# Mutating an antibody Fv against an Oceanithermus DUF503 protein

The target is a DUF503 domain-containing protein from Oceanithermus: MKTYVGVFTARLETPWVTSLKEKRAVIRPVMERIKARFPVSAARVAGLDEHGWEQVGFSVVGGDAEWVDGVLDAVERFLYAAGEYRVVVLAREVLVFDGTMTPGAER

The starting Fv, with VH and VL each numbered sequentially: VH: EVKLLESGPGLVQPSQTLSLTCTVSGFSVNSRGASWVRQPPGKGLEWIAAIWLFEFENYNSALKSRLSINRDTSKSQVFLKMNSLQTEDTAIYFCTRWRTRKSFYYWGPGTMVTVSS VL: DIQMTQSPPSLSASLGDKVTITCQASQDIGQRLAWYQQKPGKAPRQLIRYSGRLSLGTPSRFSGSGSGRDFSFSISNVASEDIASYYCLQNAENFTFGAGTKLEIK

The predicted pose of the binder on its target:
């Protein structure tokens, strides 16, 4: 049996926003709704001190690659629908984890 | 092999409720989102609704007040209901499956719905 | 909602011609655009996704390009089997099809 990890990162652009407080009021409720509905880990990963954008990331683990990818599909569509920002998808992958590491597969 | 097959009532009267079923085989509806697209005779394609994992639903904003989409994963089925039918709702209704990397790649053959007194 | 303006509504071409169809989005959609072919009485068939990536089984004489708001789709060396209607689809915010382009061969 194989284990799959889905990873999805996006930049949320908030061009109307002029303060960090205002940005967080737009983005934080969306992140909390995603965590409440979908079985994903969610994090803010970059742009934390920028008021015009923020990079967010999500991950999910499962035994079925199609299911893992389908969860990411749902999160992405929710993100497009849920708030007043522009979504720019930065990366999206479904990785297999079988207990071996490929040499050179690091960041 | 992924297959989608629509079924519906064929002929319905104005003001009644449309109920459509999409039966999926070769893949679990519990793993992917599904969507409905319609096409009035001689006209273009119009997306109407989608359902995603964990019951997240999207609707065409112009139709939203009349629509509901549901699924039954144990039967591999997705359902569309549309209330308050009008003659303008006469169309071929297609079921299709969404994947981010493939967009709407797999389609059913469509089912004709005629709304007429 | 994002609106898609597709042009022209119809085309007439000779075998071997190159034809071009355009779609314009009401706002920036990046490359989140696909192209579909639909023959009479059939379901749509996807030809291109992500503006220019050929879908499996799409002949190389089909091409697409564009980013942002302006997109084009071309058929080089038009053949009789290309008689169909063609639709763009944006998928950046829900889903919107263009109004379609009917291609005829004379």
């Amino acid at each position: 049996m194989k284990t799959y990890v889905g990873v999805f990162t996006a930049r949320l652009e908030t061009p109307w926003v002029t303060s960090l407080k205002e940005k967080r009021a737009v983005i934080r409720p969306v992140m909390e709704r995603i965590k409440a509905r979908f079985p994903v880990s969610a994090a803010r990963v970059a742009g934390l001190d920028e008021h015009g954008w923020e990079q967010v990331g999500f991950s999910v683990v499962g035994g079925d690659a199609e299911w893992v990818d389908g969860v990411l599909d749902a999160v992405e569509r929710f993100l497009y629908a849920a708030g007043e920002y522009r979504v720019v998808v930065l990366a999206r992958e479904v990785l297999v984890f079988d207990g071996t590491m490929t040499p050179g597969a690091e960041r | 092999e992924v297959k989608l097959l629509e079924s519906g009532p064929g002929l319905v009267q104005p003001s009644q409720t449309l109920s459509l079923t999409c039966t999926v085989s070769g893949f679990s509806v519990n793993s992917r989102g599904a969507s409905w697209v319609r096409q009035p005779p001689g006209k273009g394609l119009e997306w109407i609704a989608a359902i995603w994992l964990f019951e997240f639903e999207n609707y065409n904003s112009a139709l939203k007040s009349r629509l509901s989409i549901n699924r039954d994963t144990s039967k591999s089925q997705v359902f569309l209901k549309m209330n308050s039918l009008q003659t303008e709702d006469t169309a071929i209704y297609f079921c299709t499956r969404w994947r981010t990397r493939k967009s709407f790649y797999y389609w059913g053959p469509g089912t004709m719905v005629t709304v007429s007194s | 909602d994002i609106q898609m303006t597709q042009s022209p509504p119809s085309l007439s071409a000779s075998l071997g011609d190159k034809v071009t169809i355009t779609c314009q989005a009401s706002q920036d959609i990046g490359q989140r655009l696909a192209w579909y072919q639909q023959k009479p009485g059939k379901a749509p068939r996807q030809l291109i996704r992500y503006s220019g990536r050929l879908s499996l089984g799409t002949p190389s004489r089909f091409s697409g390009s564009g980013s942002g708001r302006d997109f084009s789709f071309s058929i080089s060396n038009v053949a009789s089997e290309d008689i169909a209607s063609y639709y763009c689809l944006q998928n950046a915010e829900n889903f919107t099809f263009g109004a379609g382009t009917k291609l005829e061969i004379k």

All structures and binding outcomes here are computed predictions, untested by experiment.

## VH S31D, F56H, T100I and VL R32I

How does the starting template take mutations in four CDRs? Predicted binding is much weaker. The complex cannot be modelled reliably, so only the old contacts offer clues. VH Thr100 hydrogen-bonds to target Asp73 and Arg92, and VL Arg32 pairs with target Glu76, neither of which an isoleucine side chain can do. VH Asp31 may also repel target Glu66.

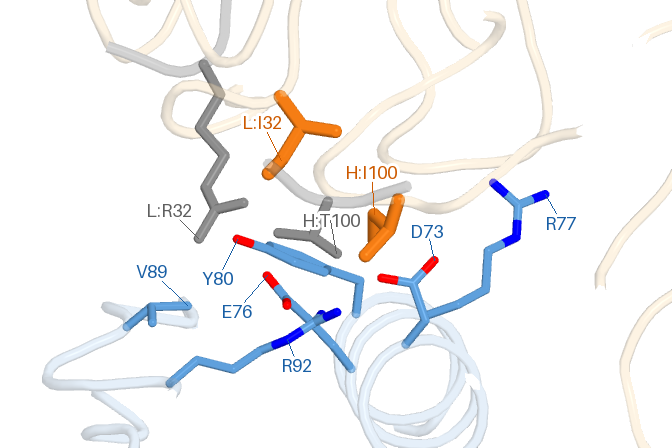
VH T100I and VL R32I near target Asp73, Glu76, Tyr80 and Arg92, with old side chains gray, new ones orange and target residues blue. These views use one predicted model apiece and draw its polar contacts as dashes; the description keeps to bonds found in a majority of the models.

## VH S31W, L53M and VL R32I, N91R

What about mostly larger side chains? Computed binding goes down sharply, with no trustworthy placement. Tryptophan may crowd the spot where VH Ser31 meets target Glu66. In CDR-L3, VL Asn91 bonds to target Arg77 through its backbone, and an arginine there could bring repulsion.

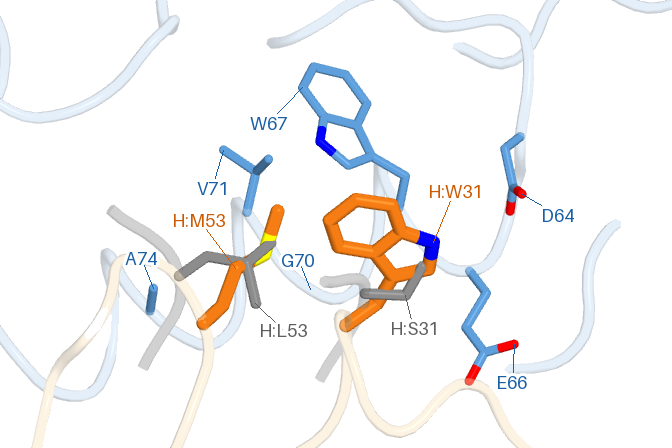
VH L53M and S31W beside target Glu66, Trp67, Gly70 and Val71.

## VH S103P

Does a lone proline in CDR-H3 matter? It is predicted to improve binding, and this design becomes the template. Neither residue touches the target consistently, so contacts don't explain the gain. Proline restricts the backbone and may steady the loop.

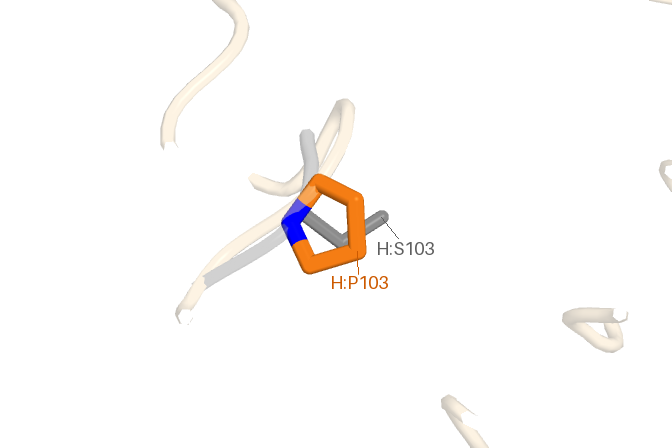
VH S103P, with no target residue close enough to draw.

## VH F54V, F56G, R99V and VL R32K

What if all four side chains shrink? Predicted binding is greatly reduced, and the binding geometry becomes uncertain. In the template's CDR-H2, VH Phe54 covers target Phe38, Pro39 and Trp67, while VH Phe56 lies against target Arg77 and Phe78. Valine and glycine would bury less of this surface, though no single mutation can be blamed.

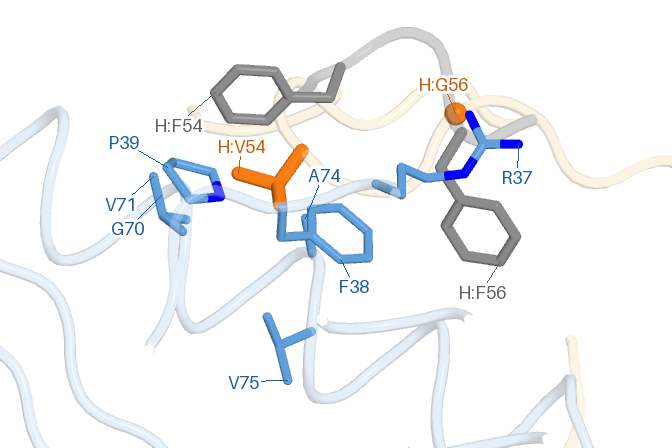
VH F54V and F56G laid onto the template's pose, near target Phe38, Pro39 and Ala74.

## VH N30Q, R99Y, T100I

Can CDR-H3 trade polar residues for more hydrophobic ones, alongside a CDR-H1 mutation? The set is predicted to impair binding severely. VH Tyr99 loses arginine's salt bridge to target Asp69. VH Ile100 rests against target Asp73 and Arg92 without threonine's hydrogen bonds, probably a poor match for charged neighbours. VH Glu55 also loses its backbone bond to target Arg37.

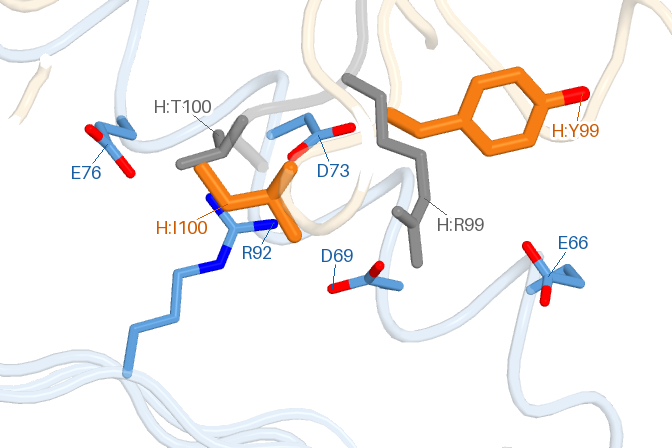
VH T100I and R99Y near target Asp69, Asp73 and Arg92.

## VH L53P, R99V and VL E93P, N94G

What do two prolines, a valine and a glycine do? Predicted binding is stronger, and all four enter the template. In CDR-H2, VH Pro53 meets Ala74 on the target helix, where leucine met Gly70 and Val71. In CDR-L3, VL Pro93 sits against target Tyr80, which glutamate only grazed, a favourable pairing of rings. VL Gly94 keeps the backbone bond to target Arg77, and VL Ala92 adds another. VH Val99 gives up the salt bridge to target Asp69, which therefore seems dispensable.

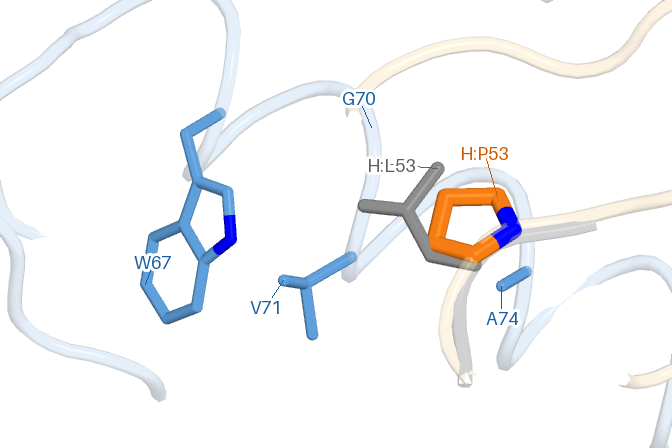
VH L53P beside target Gly70, Val71 and Ala74.

## VL F95Y

Is there room for a hydroxyl on this CDR-L3 ring? Computed binding goes down steeply. Both rings lie against target Arg77, while VH Phe54 loses touch with target Trp67. These contacts hardly explain so large a drop; perhaps the hydroxyl is buried without a partner.

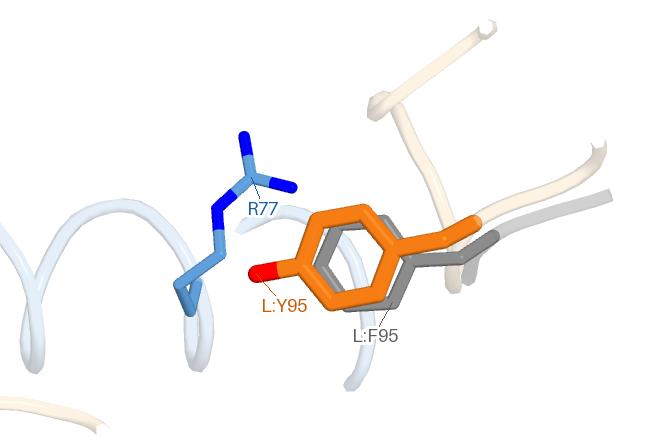
VL F95Y next to target Arg77.

## VH R32E, N58Y and VL D28Q

What follows when one charge is reversed, another removed and a tyrosine added? Predicted binding is far weaker, with no dependable model of the complex. In the template's CDR-H1, VH Arg32 forms salt bridges with target Glu66, Asp69 and Asp73, an acidic cluster likely to repel glutamate. In CDR-L1, glutamine cannot keep VL Asp28's salt bridge to target Arg86.

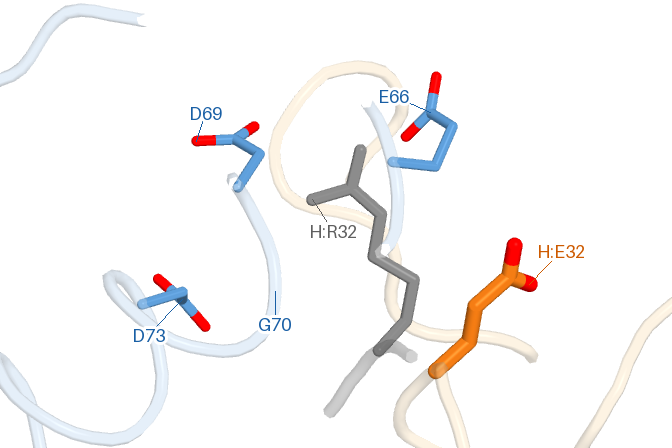
VH R32E facing target Glu66, Asp69 and Asp73.

## VH F56L, T100G and VL P93F

How do two smaller VH residues and a larger VL one fare? Together they are predicted to impair binding heavily. VH Leu56 keeps phenylalanine's contacts and adds target Ala74. VH Gly100, however, loses the hydrogen bonds to target Asp73 and Arg92. VL Phe93 still meets target Tyr80, but neighbouring VL Ala92 no longer bonds to target Arg77. The lost bonds are plausible causes.

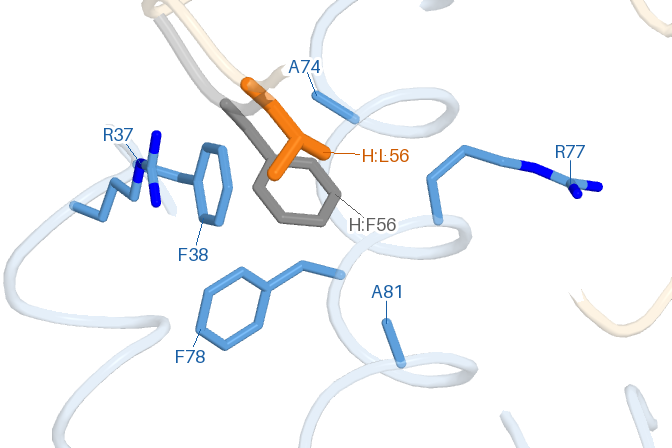
VH F56L near target Ala74, Arg77 and Phe78.

## VH S31E, R32H, T100R and VL F95V

Does redistributing charge across CDR-H1 and CDR-H3 help, with a smaller CDR-L3 residue? Predicted binding is strongly reduced. VH His32 replaces arginine's salt bridges with a hydrogen bond to target Glu66. VH Arg100 pairs with target Glu76 but sits near the like-charged target Arg92, and VH Glu31 similarly approaches target Asp64. VL Val95 scarcely reaches target Arg77.

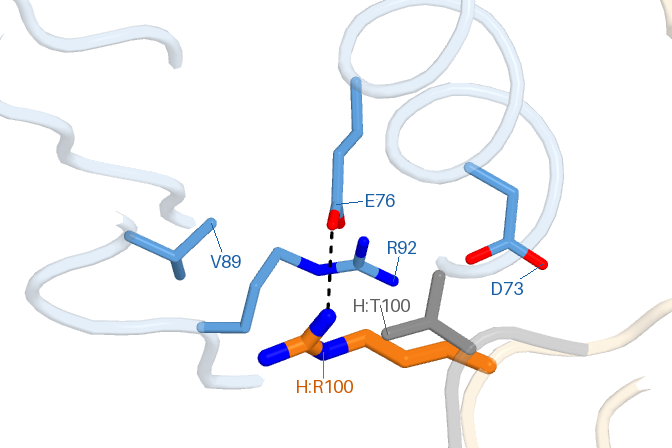
VH T100R among target Asp73, Glu76 and Arg92.

## VH S28G, P53K, F56H and VL G94N

What happens when CDR-H2 becomes more polar, with mutations in CDR-H1 and CDR-L3 too? Computed binding falls a long way, and the Fv's position is unresolved. Lysine may be too long and charged for VH Pro53's place against target Ala74. Histidine may also suit target Arg77 and Phe78 less well than VH Phe56 does.

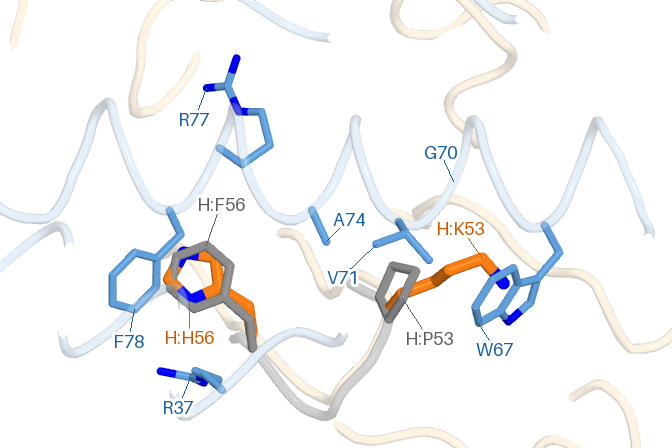
VH F56H and P53K near target Val71, Ala74, Arg77 and Phe78.

## VH W52F, F54L, W98Y, T100S

What about modest trims across CDR-H2 and CDR-H3? Predicted binding is improved, making this the template. VH Phe52 keeps tryptophan's contacts with target Ala74 and Arg77. VH Leu54 holds target Phe38 and Pro39 but releases Trp67 and Val71. VH Tyr98 adds a hydrogen bond to target Arg77. VH Ser100 bonds to target Asp73 and Glu76, where threonine bonded to Asp73 and Arg92. Each trim keeps the site's broad chemistry, which may be why the set works.

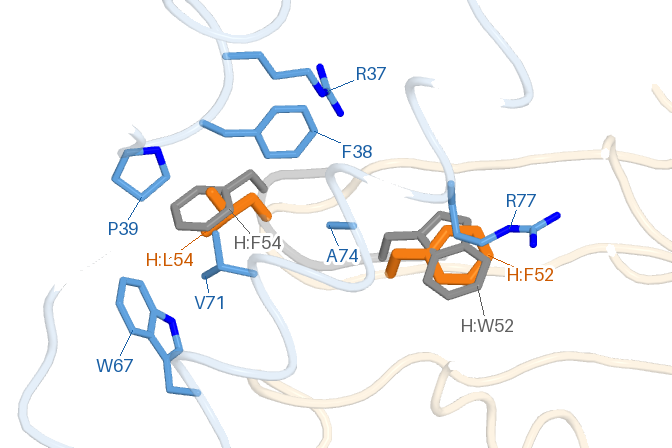
VH F54L and W52F near target Phe38, Pro39, Ala74 and Arg77.

## VH R32I, L54R and VL D28H, G94N

Can arginine move from CDR-H1 to CDR-H2 while two VL loops change? Predicted binding is much weaker, and the Fv shifts. VH Ile32 loses the salt bridges to target Asp69 and Asp73. VH Arg54 leaves the hydrophobic target Phe38 and Pro39 for Trp67. VL His28 touches target Arg86 without a salt bridge, and VL Asn94 loses the backbone bond to target Arg77.

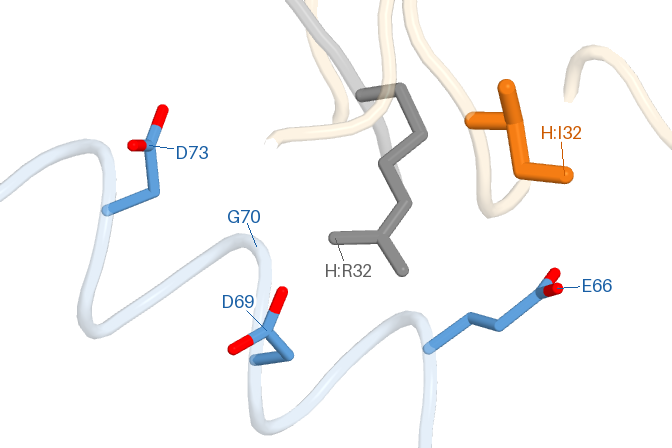
VH R32I near target Glu66, Asp69 and Asp73.

## VH S31N, F56L and VL N91Y

How does leucine at VH 56 do alongside two larger residues? This combination is predicted to impair binding greatly. The Fv sits differently: VH Leu56 touches target Ala74 instead of Arg77 and Phe78, and VL Tyr91 lacks asparagine's backbone bond to target Arg77. VH Asn31 leaves target Glu66, and neighbouring VH Arg32 loses its salt bridges. The added bulk may displace the loops.

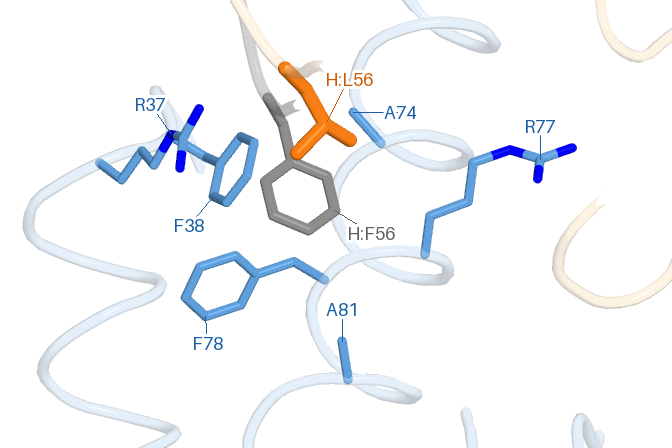
VH F56L beside target Ala74, Arg77 and Phe78.

## VH E55D, F56L, N58E

And what if that leucine comes with two acidic CDR-H2 mutations? Computed binding goes up, and all three join the template. VH Glu58 forms a salt bridge with target Arg77, where asparagine had no stable contact. VH Asp55 keeps the backbone bond to target Arg37, and VH Leu56 covers target Ala74, Arg77 and Phe78. VL Arg32 loses its salt bridge to target Glu76. The new charge pair may drive the gain, but it is not tested alone.

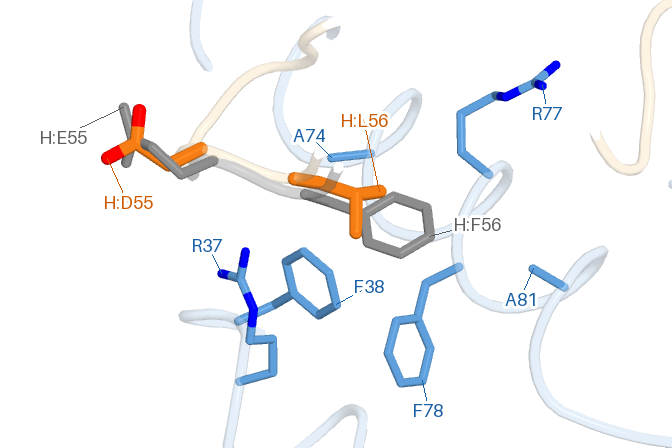
VH F56L and E55D near target Arg37, Arg77 and Phe78.

## VL R32V

Does CDR-L1 need its arginine? Predicted binding is essentially unchanged, so the template stays. Valine only brushes target Tyr80, which arginine lay against, while VL Ala92 gains a backbone bond to target Arg77. In this template, the arginine seems to contribute little.

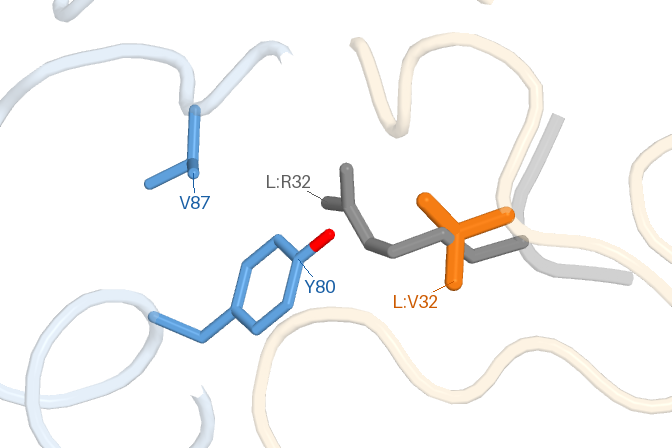
VL R32V near target Tyr80 and Val87.

## VH S31A

Does this CDR-H1 serine need its hydroxyl? Predicted binding stays about level, and the template keeps serine. Alanine makes the same contacts with target Glu66 and Trp67, and VH Arg32 gains a salt bridge to target Glu66. Small size may matter more here than polarity.

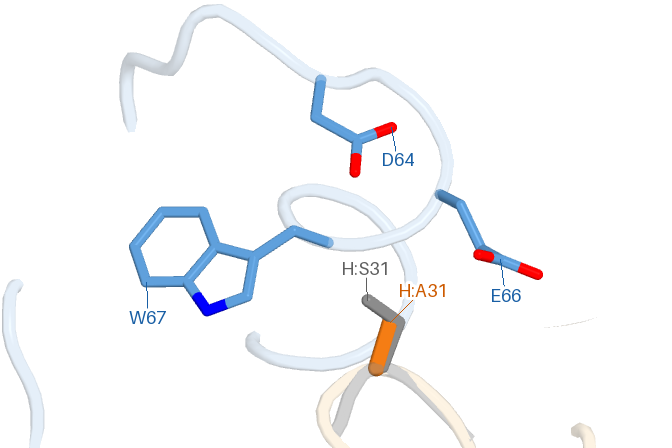
VH S31A beside target Asp64, Glu66 and Trp67.

## What this target wants

The best design carries VH W52F, L53P, F54L, E55D, F56L, N58E, W98Y, R99V, T100S and S103P, plus VL E93P and N94G. It has a confidently modelled interface and far stronger predicted binding than the start.

Its sequence is: VH: EVKLLESGPGLVQPSQTLSLTCTVSGFSVNSRGASWVRQPPGKGLEWIAAIFPLDLEEYNSALKSRLSINRDTSKSQVFLKMNSLQTEDTAIYFCTRYVSRKPFYYWGPGTMVTVSS VL: DIQMTQSPPSLSASLGDKVTITCQASQDIGQRLAWYQQKPGKAPRQLIRYSGRLSLGTPSRFSGSGSGRDFSFSISNVASEDIASYYCLQNAPGFTFGAGTKLEIK

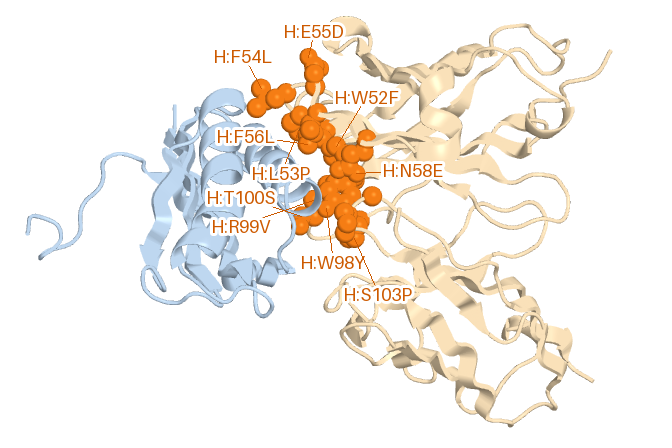
The final complex, with the target pale blue, the binder pale orange and mutated side chains as orange spheres.

The predictions favor surrounding target Arg77 with the aromatic VH Phe52, VH Tyr98 and VL Phe95, an acid at VH 58, and backbone bonds from VL 91 and 94. They favor arginine at VH 32 for target Asp69 and Asp73, a small hydroxyl side chain at VH 100, and aspartate at VL 28 for target Arg86.

Hydrophobic residues suit VH 54 and 56, against target Phe38, Pro39 and Phe78. Proline fits at VH 53, at VL 93 against target Tyr80, and away from the target at VH 103. VH 31 does best small, while VL 32 tolerates valine.

The clearest thing to avoid is tyrosine at VL 95, which sharply reduces predicted binding by itself. The predictions also disfavor removing VH Arg32, putting charge at VH 53 or 54, enlarging VH 31 or VL 91, and dropping the hydroxyl at VH 100, although those changes appear only in combination with others.